Client: A loop phenylalanine stands out at this site on a leucine-rich repeat protein from Photobacterium, and my binder is a nanobody.

The target sequence, possibly a single domain, is MLRASFLITPLFFTCLHAYAGTDGFVYSKNPDGSENKNIIVDYIGKKKQVIIPNSVTKIGEGAFLGNDLTSITIPNSVTNIGGYAFSKNNLT

The starting nanobody is EVQLVESGGGLVQAGGSLRLSCAASGSTSNSYGMGWYRQAPGKQRVVVASIFDSGLTIYSNSVKGRFTISRDNAKNTVYLQMNSLKPEDTAVYYCWLQDRYSRDYWGQGTQVTVSS

Folding the sequences together gives this model.
């Protein structure tokens, strides 16, 4: 049953479970499908004041687009902010 | 084309303050974002603080509470007020601008040296 469930509903549920337990950051994927936690590519959290994890070195294009953010704190390891990464925030 | 001119760097004792200025000129001086990066010897250039057209400010965790970024839109100028300086803040500080086409522009850099 579990192996058949795994084959039918693959790691997508496992990824969703781990995803639901996170602070809403979406990371880039390595070729093997695992997360590359050095690169944020999207934010689906609800917080308006965000602290980016210490593992992050790059903030991807549009990563925080349209999230109504009021503040963001980044680690001292970030070397790159992609285009439009923080556009359409603080619009109220 | 965008041109960035920095000023305000120098030598200061630990605990002191400096204010950096960066004037932008050219066709896209008030694009999506402006800010400051820094590069210590042998290290990669990293974000210090940024201010965006929405008014959103971001700070590196190493400078939050000590540094303040602000912008004077009439002068197309961004400022970095640096208080409570530490020797670890020693670096070349670069002004940064990102335009509406996601192109990055850089100043030539200004040296900040904090002596213990």
């Amino acid at each position: 049953m579990l192996r058949a469930s795994f084959l039918i509903t693959p790691l997508f549920f496992t990824c969703l479970h781990a995803y639901a337990g996170t602070d809403g950051f979406v990371y880039s994927k390595n070729p093997d499908g695992s997360e590359n936690k050095n690169i944020i590519v999207d934010y689906i959290g609800k917080k308006k004041q965000v602290i980016i994890p210490n593992s992050v070195t790059k903030i991807g294009e549009g990563a925080f687009l349209g999230n109504d953010l009021t503040s963001i704190t980044i680690p001292n390891s970030v070397t790159n902010i992609g285009g439009y990464a923080f556009s359409k925030n603080n619009l109220t | 084309e965008v041109q960035l001119v920095e000023s305000g760097g120098g030598l200061v004792q630990a605990g002191g303050s400096l204010r950096l200025s960066c004037a932008a000129s050219g066709s896209t001086s008030n694009s999506y974002g402006m800010g400051w990066y820094r590069q210590a010897p042998g290290k990669q250039r990293v974000v210090v603080a940024s201010i965006f057209d929405s008014g959103l400010t971001i700070y590196s965790n190493s400078v939050k509470g000590r540094f303040t970024i602000s912008r004077d839109n009439a002068k197309n100028t961004v400022y970095l007020q640096m208080n409570s300086l530490k020797p670890e803040d020693t670096a070349v500080y670069y002004c940064w601008l990102q335009d509406r086409y996601s192109r990055d522009y850089w100043g030539q850099g200004t040296q900040v040296t904090v002596s213990s």

How do they meet?

Consultant: Every structure and effect on binding here is computed, not measured. Numbering each chain sequentially, that phenylalanine is the target's F86, touched by the binder's CDR2. The binder's framework lies along target residues T73 to I81, while CDR1 and CDR3 reach target Y84. Each candidate is compared with the template, the best design so far. Changes are always in the binder.

Client: What does Q98W in CDR3 do?

Consultant: It ranks far lower. The glutamine hydrogen-bonds to the backbone of target I81, and with tryptophan no reliable pose emerges. A bulky ring probably cannot reproduce that bond.

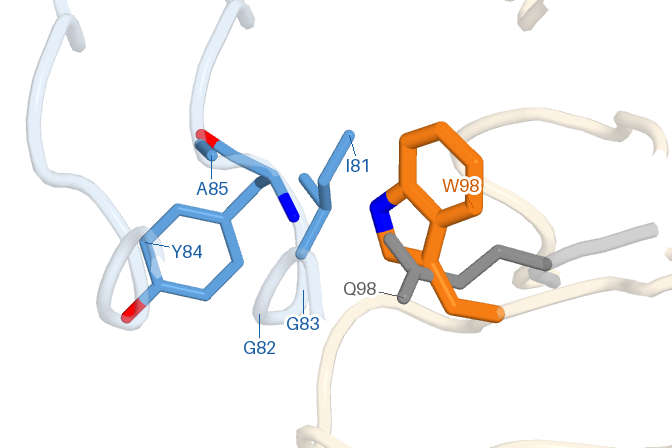
Q98W near target I81 and Y84, with the old side chain gray, the new one orange and target residues blue. The close-ups each come from a single predicted structure, whose polar contacts are dashed; the text follows the consensus of the predictions, so the two can differ.

Client: And Y32V in CDR1?

Consultant: That comes out far behind in the prediction. The tyrosine rests against target Y84, whereas the valine version has no dependable placement. Short and nonpolar, valine may neither reach that ring nor offer a bond instead.

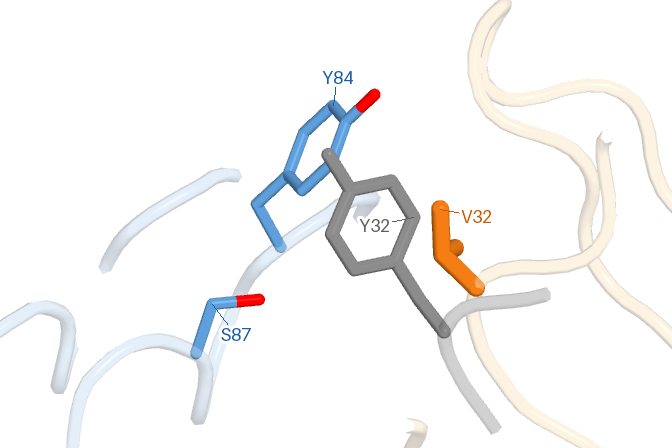
Y32V beside target Y84 and S87.

Client: How about L56H in CDR2?

Consultant: It is a much poorer predicted binder. The leucine touches target T70, S71 and F86, and histidine leaves the pose uncertain. A polar ring seems ill suited to packing beside the phenylalanine.

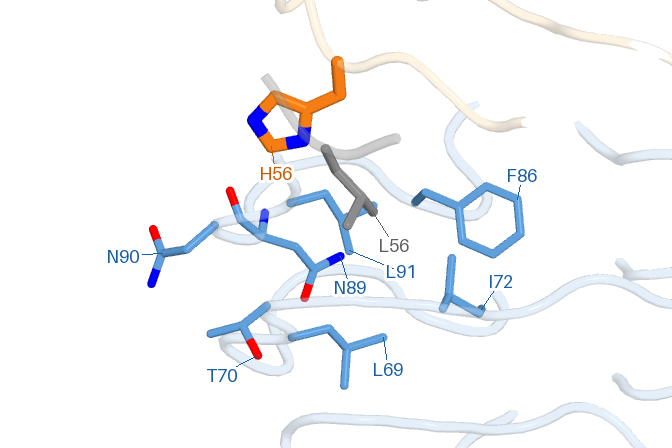
L56H among target L69, T70 and F86.

Client: What about I58D, also in CDR2?

Consultant: It scores far below the template, without a convincing pose. The isoleucine sits against target I72, I74 and F86, a hydrophobic patch where burying a charge is likely costly.

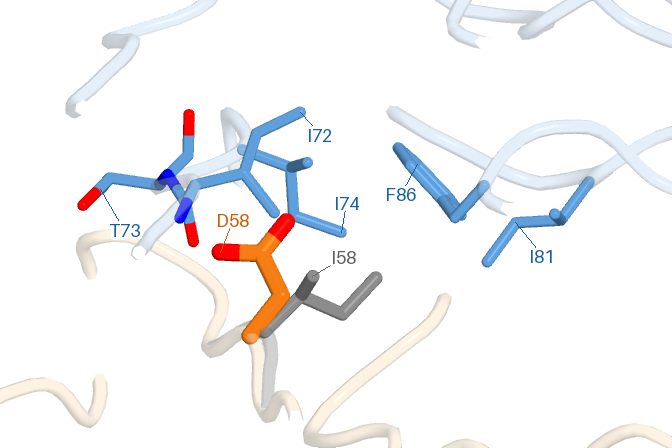
I58D, laid onto the earlier design's pose, with target I72, I74 and F86.

Client: How does S102R in CDR3 fare?

Consultant: It ranks lower. The serine only grazes target E61, G83 and Y84. Arginine presses against them and forms a salt bridge with E61, but binder L56 loses target S71. The added bulk may cost more than the charge pair returns.

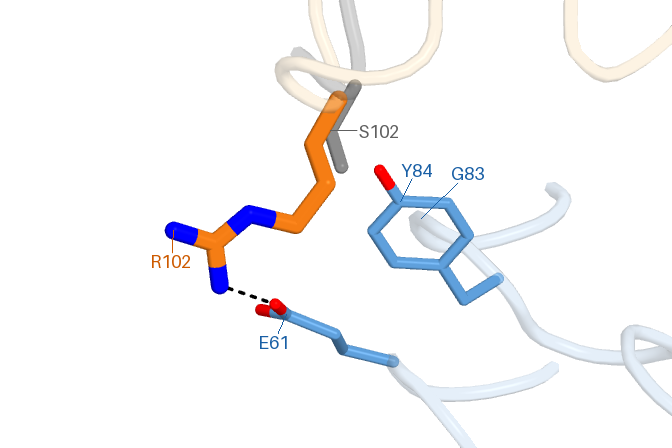
S102R facing target E61, G83 and Y84.

Client: And Y59N in CDR2?

Consultant: This candidate comes out behind. Both residues make the same backbone-to-backbone hydrogen bond with target I74, so the contacts do not explain the drop.

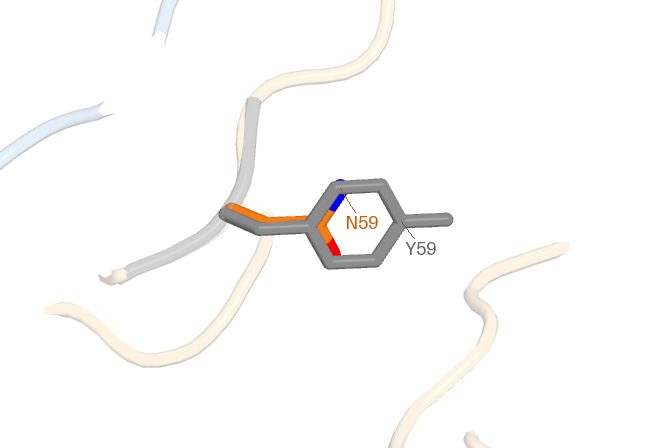
Y59N, with no target residue near enough to draw.

Client: What happens with S54D in CDR2?

Consultant: It ranks about level, so the template stays. The serine brushes target N89 and N90, while aspartate hydrogen-bonds to the N89 backbone. Binder V46 gains target S77, but binder L56 loses target S71 and binder N61 loses its bond to target N76. These may cancel out.

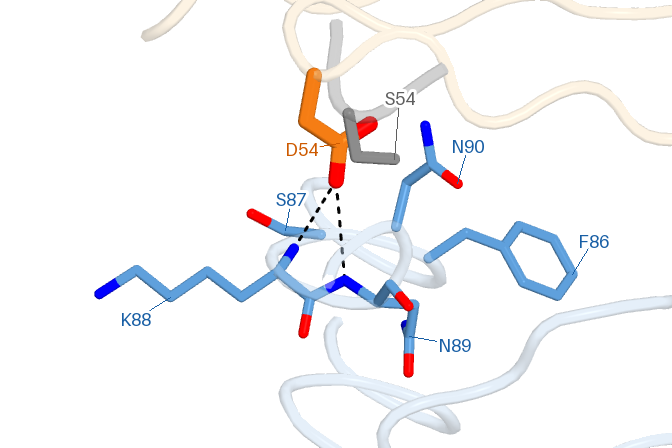
S54D near target K88, N89 and N90.

Client: What of Y32E?

Consultant: It ranks higher and becomes the template. Packing against target Y84 gives way to a hydrogen bond with target S87. Glutamate has reach and a polar tip, which may explain why it can replace tyrosine where valine cannot.

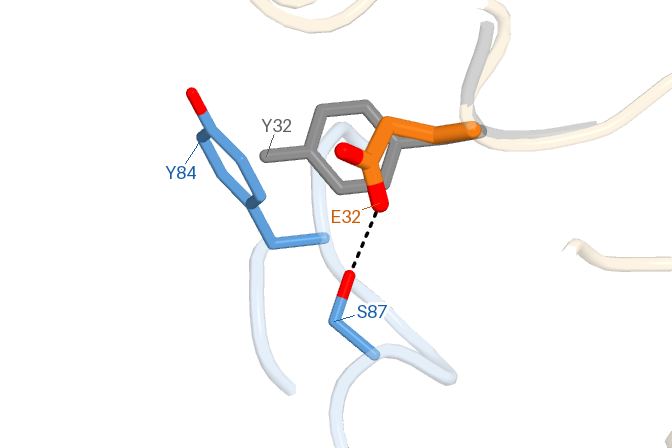
Y32E with target Y84 and S87.

Client: With E32 in place, how does I58V do?

Consultant: The prediction is essentially unchanged, and I58 stays. Valine touches target I72, I74 and F86 just as isoleucine does, so a slightly smaller hydrophobic side chain appears sufficient.

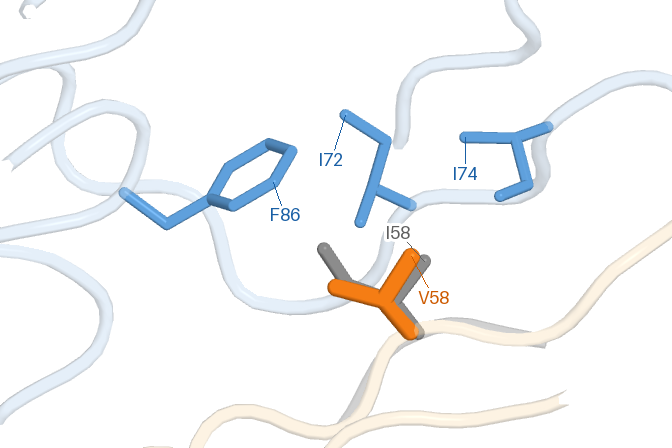
I58V against target I72, I74 and F86.

Client: And F52M in CDR2?

Consultant: It scores below the template. Methionine keeps phenylalanine's contact with target F86, but a flexible chain plausibly fits that ring less well than another ring does.

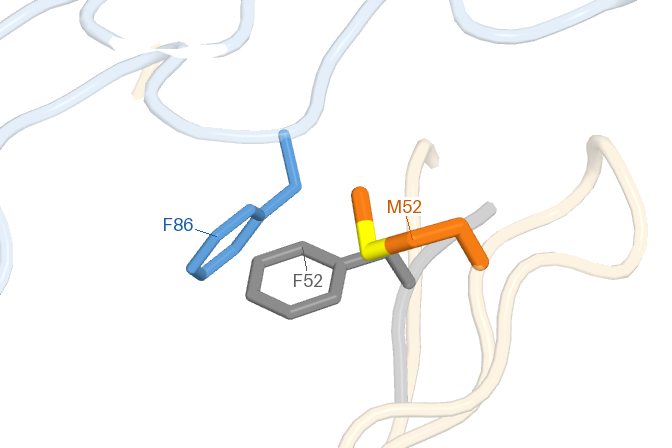
F52M next to target F86.

Client: What about F52T?

Consultant: That ranks far lower. Phenylalanine's packing on target F86 gives way to an unresolved pose. Threonine is probably too small and polar to cover the ring.

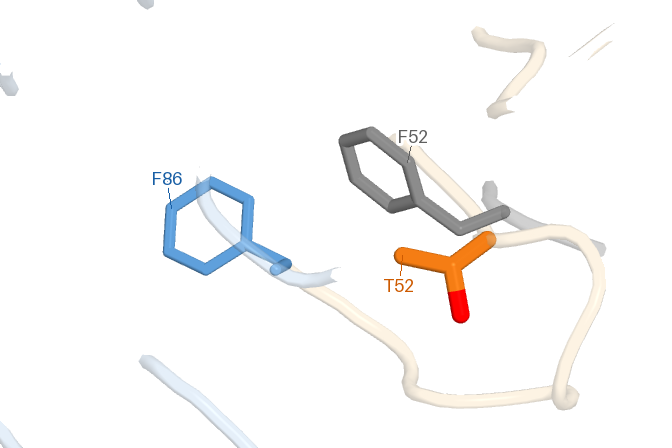
F52T and target F86.

Client: How does S102V compare?

Consultant: It is a much poorer predicted binder. Valine packs against target G83 and Y84, which serine merely skims. Together with arginine, this suggests little room here, though the contacts leave the size of the drop unexplained.

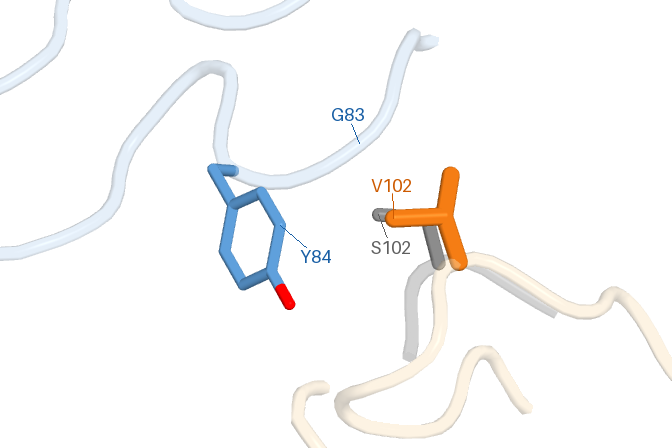
S102V beside target G83 and Y84.

Client: And S54L?

Consultant: It comes out roughly even and is not kept. In this template the serine hydrogen-bonds to the backbone of target N89, and leucine instead leans on target K88. Binder E32, F52 and L56 pick up target Y84, I81 and N89 respectively, with no clear predicted gain. The position seems tolerant.

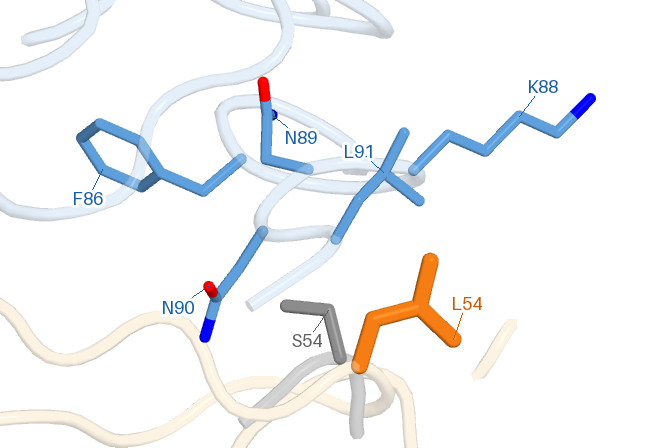
S54L near target K88 and N89.

Client: What does L56V do?

Consultant: It comes out ahead in the prediction, making Y32E+L56V the template. Leucine touches target L69, T70, S71 and F86, while valine touches L69, F86 and N89. Binder T57 gains a backbone-to-backbone bond with target T70, binder S54 bonds to the target's F86 backbone, and binder F52 reaches target I81. Binder V46, I58 and N61 lose their packing on target V78, I72 and P75 respectively. A smaller side chain that stays hydrophobic may let CDR2 settle against the target's backbone.

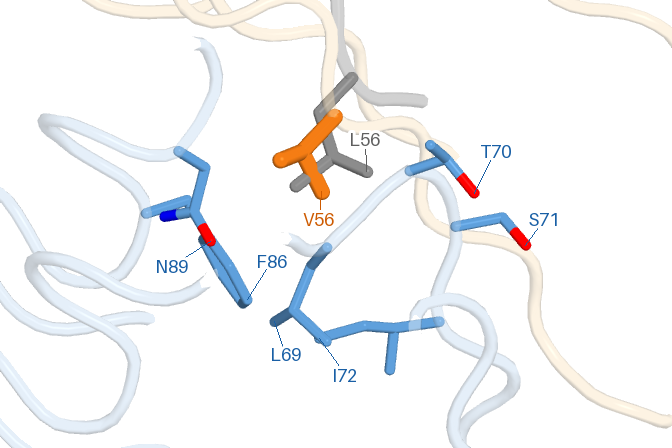
L56V among target L69, T70, F86 and N89.

Client: What about W96M in CDR3?

Consultant: It scores far below the new template. Tryptophan lies against target I81, whereas methionine makes no lasting contact. Binder F52 also loses I81, and binder S54 its bond to target F86. Despite new contacts with target L91 and N76, the large ring appears necessary to cover I81.

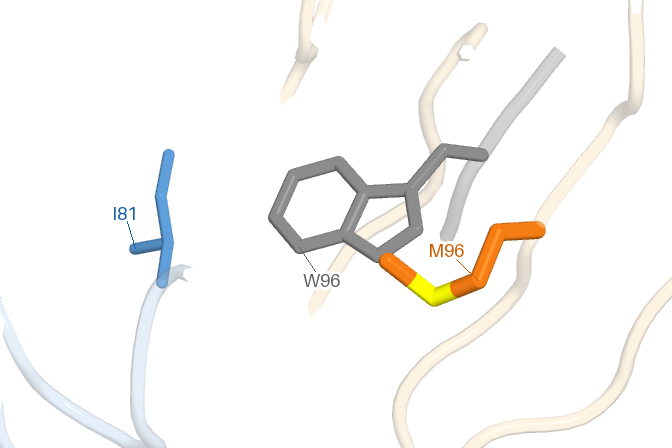
W96M by target I81.

Client: And F52Y?

Consultant: It ranks far lower. Phenylalanine touches target I81 and F86, but tyrosine keeps only F86. Binder S54 and V56 both lose F86, although binder N61 regains target P75 and N76. The added hydroxyl may be unwelcome in this hydrophobic spot and displace CDR2.

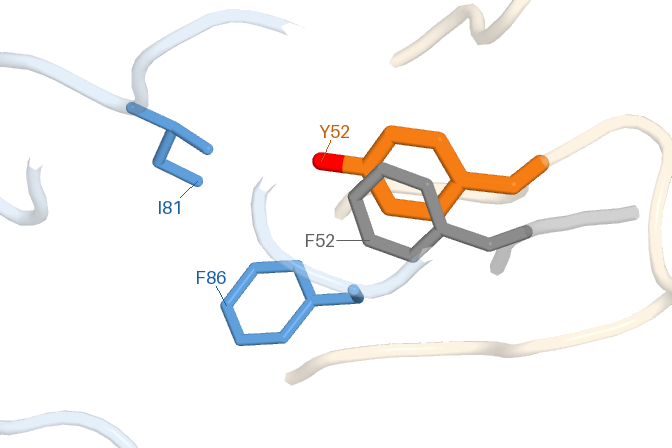
F52Y with target I81 and F86.

Client: How does I58S fare?

Consultant: It comes out far behind in the prediction, with no trustworthy pose. Isoleucine here contacts target I74 and F86. Since valine is tolerated and neither aspartate nor serine is, hydrophobic character seems to be the requirement.

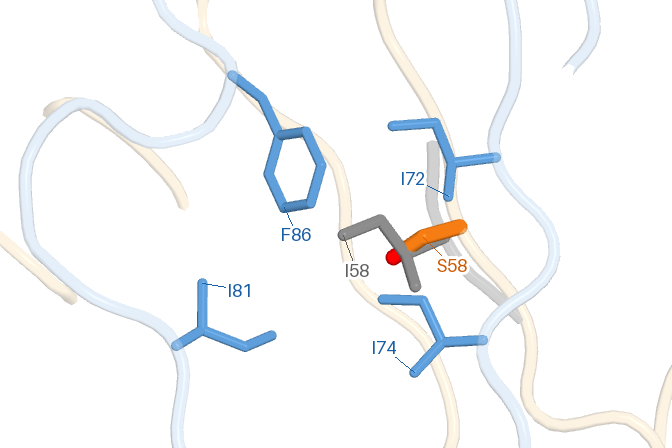
I58S near target I72, I74 and F86.

Client: Which design is best overall?

Consultant: Y32E+L56V, a better predicted binder than the start, with a moderately confident modelled interface.

Its sequence is EVQLVESGGGLVQAGGSLRLSCAASGSTSNSEGMGWYRQAPGKQRVVVASIFDSGVTIYSNSVKGRFTISRDNAKNTVYLQMNSLKPEDTAVYYCWLQDRYSRDYWGQGTQVTVSS

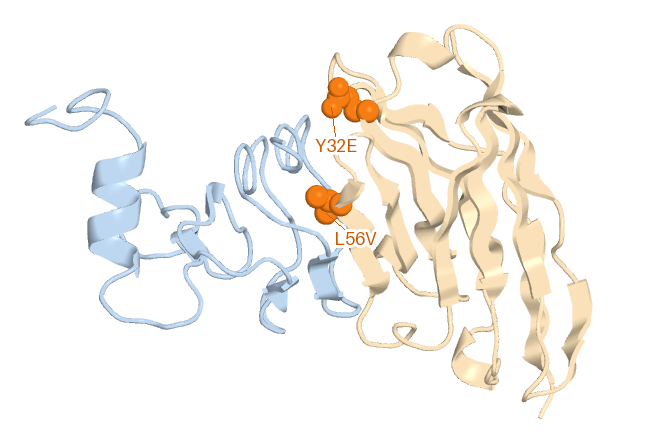
The final complex, with the target pale blue, the binder pale orange and side chains differing from the start as orange spheres.

Client: So what does this target want from a binder?

Consultant: The predictions favor hydrophobic cover over target I74, I81 and F86. On the binder, that means phenylalanine at 52, compact valine at 56, isoleucine or valine at 58, and tryptophan at 96. Around this core they favor polar side chains, with E32 bonding to target S87 and Q98 to the target's I81 backbone.

Binder T57, Y59, N61 and V47 pair with the target's backbone from T70 to V78, and tyrosine is preferred to asparagine at 59. Binder position 54 accepts serine, aspartate or leucine, while 102 does best as a small serine.

The predictions disfavor polar groups at 52, 56 and 58, methionine in place of the rings at 52 and 96, valine at 32, and extra bulk at 98 or 102, even when that bulk adds a salt bridge.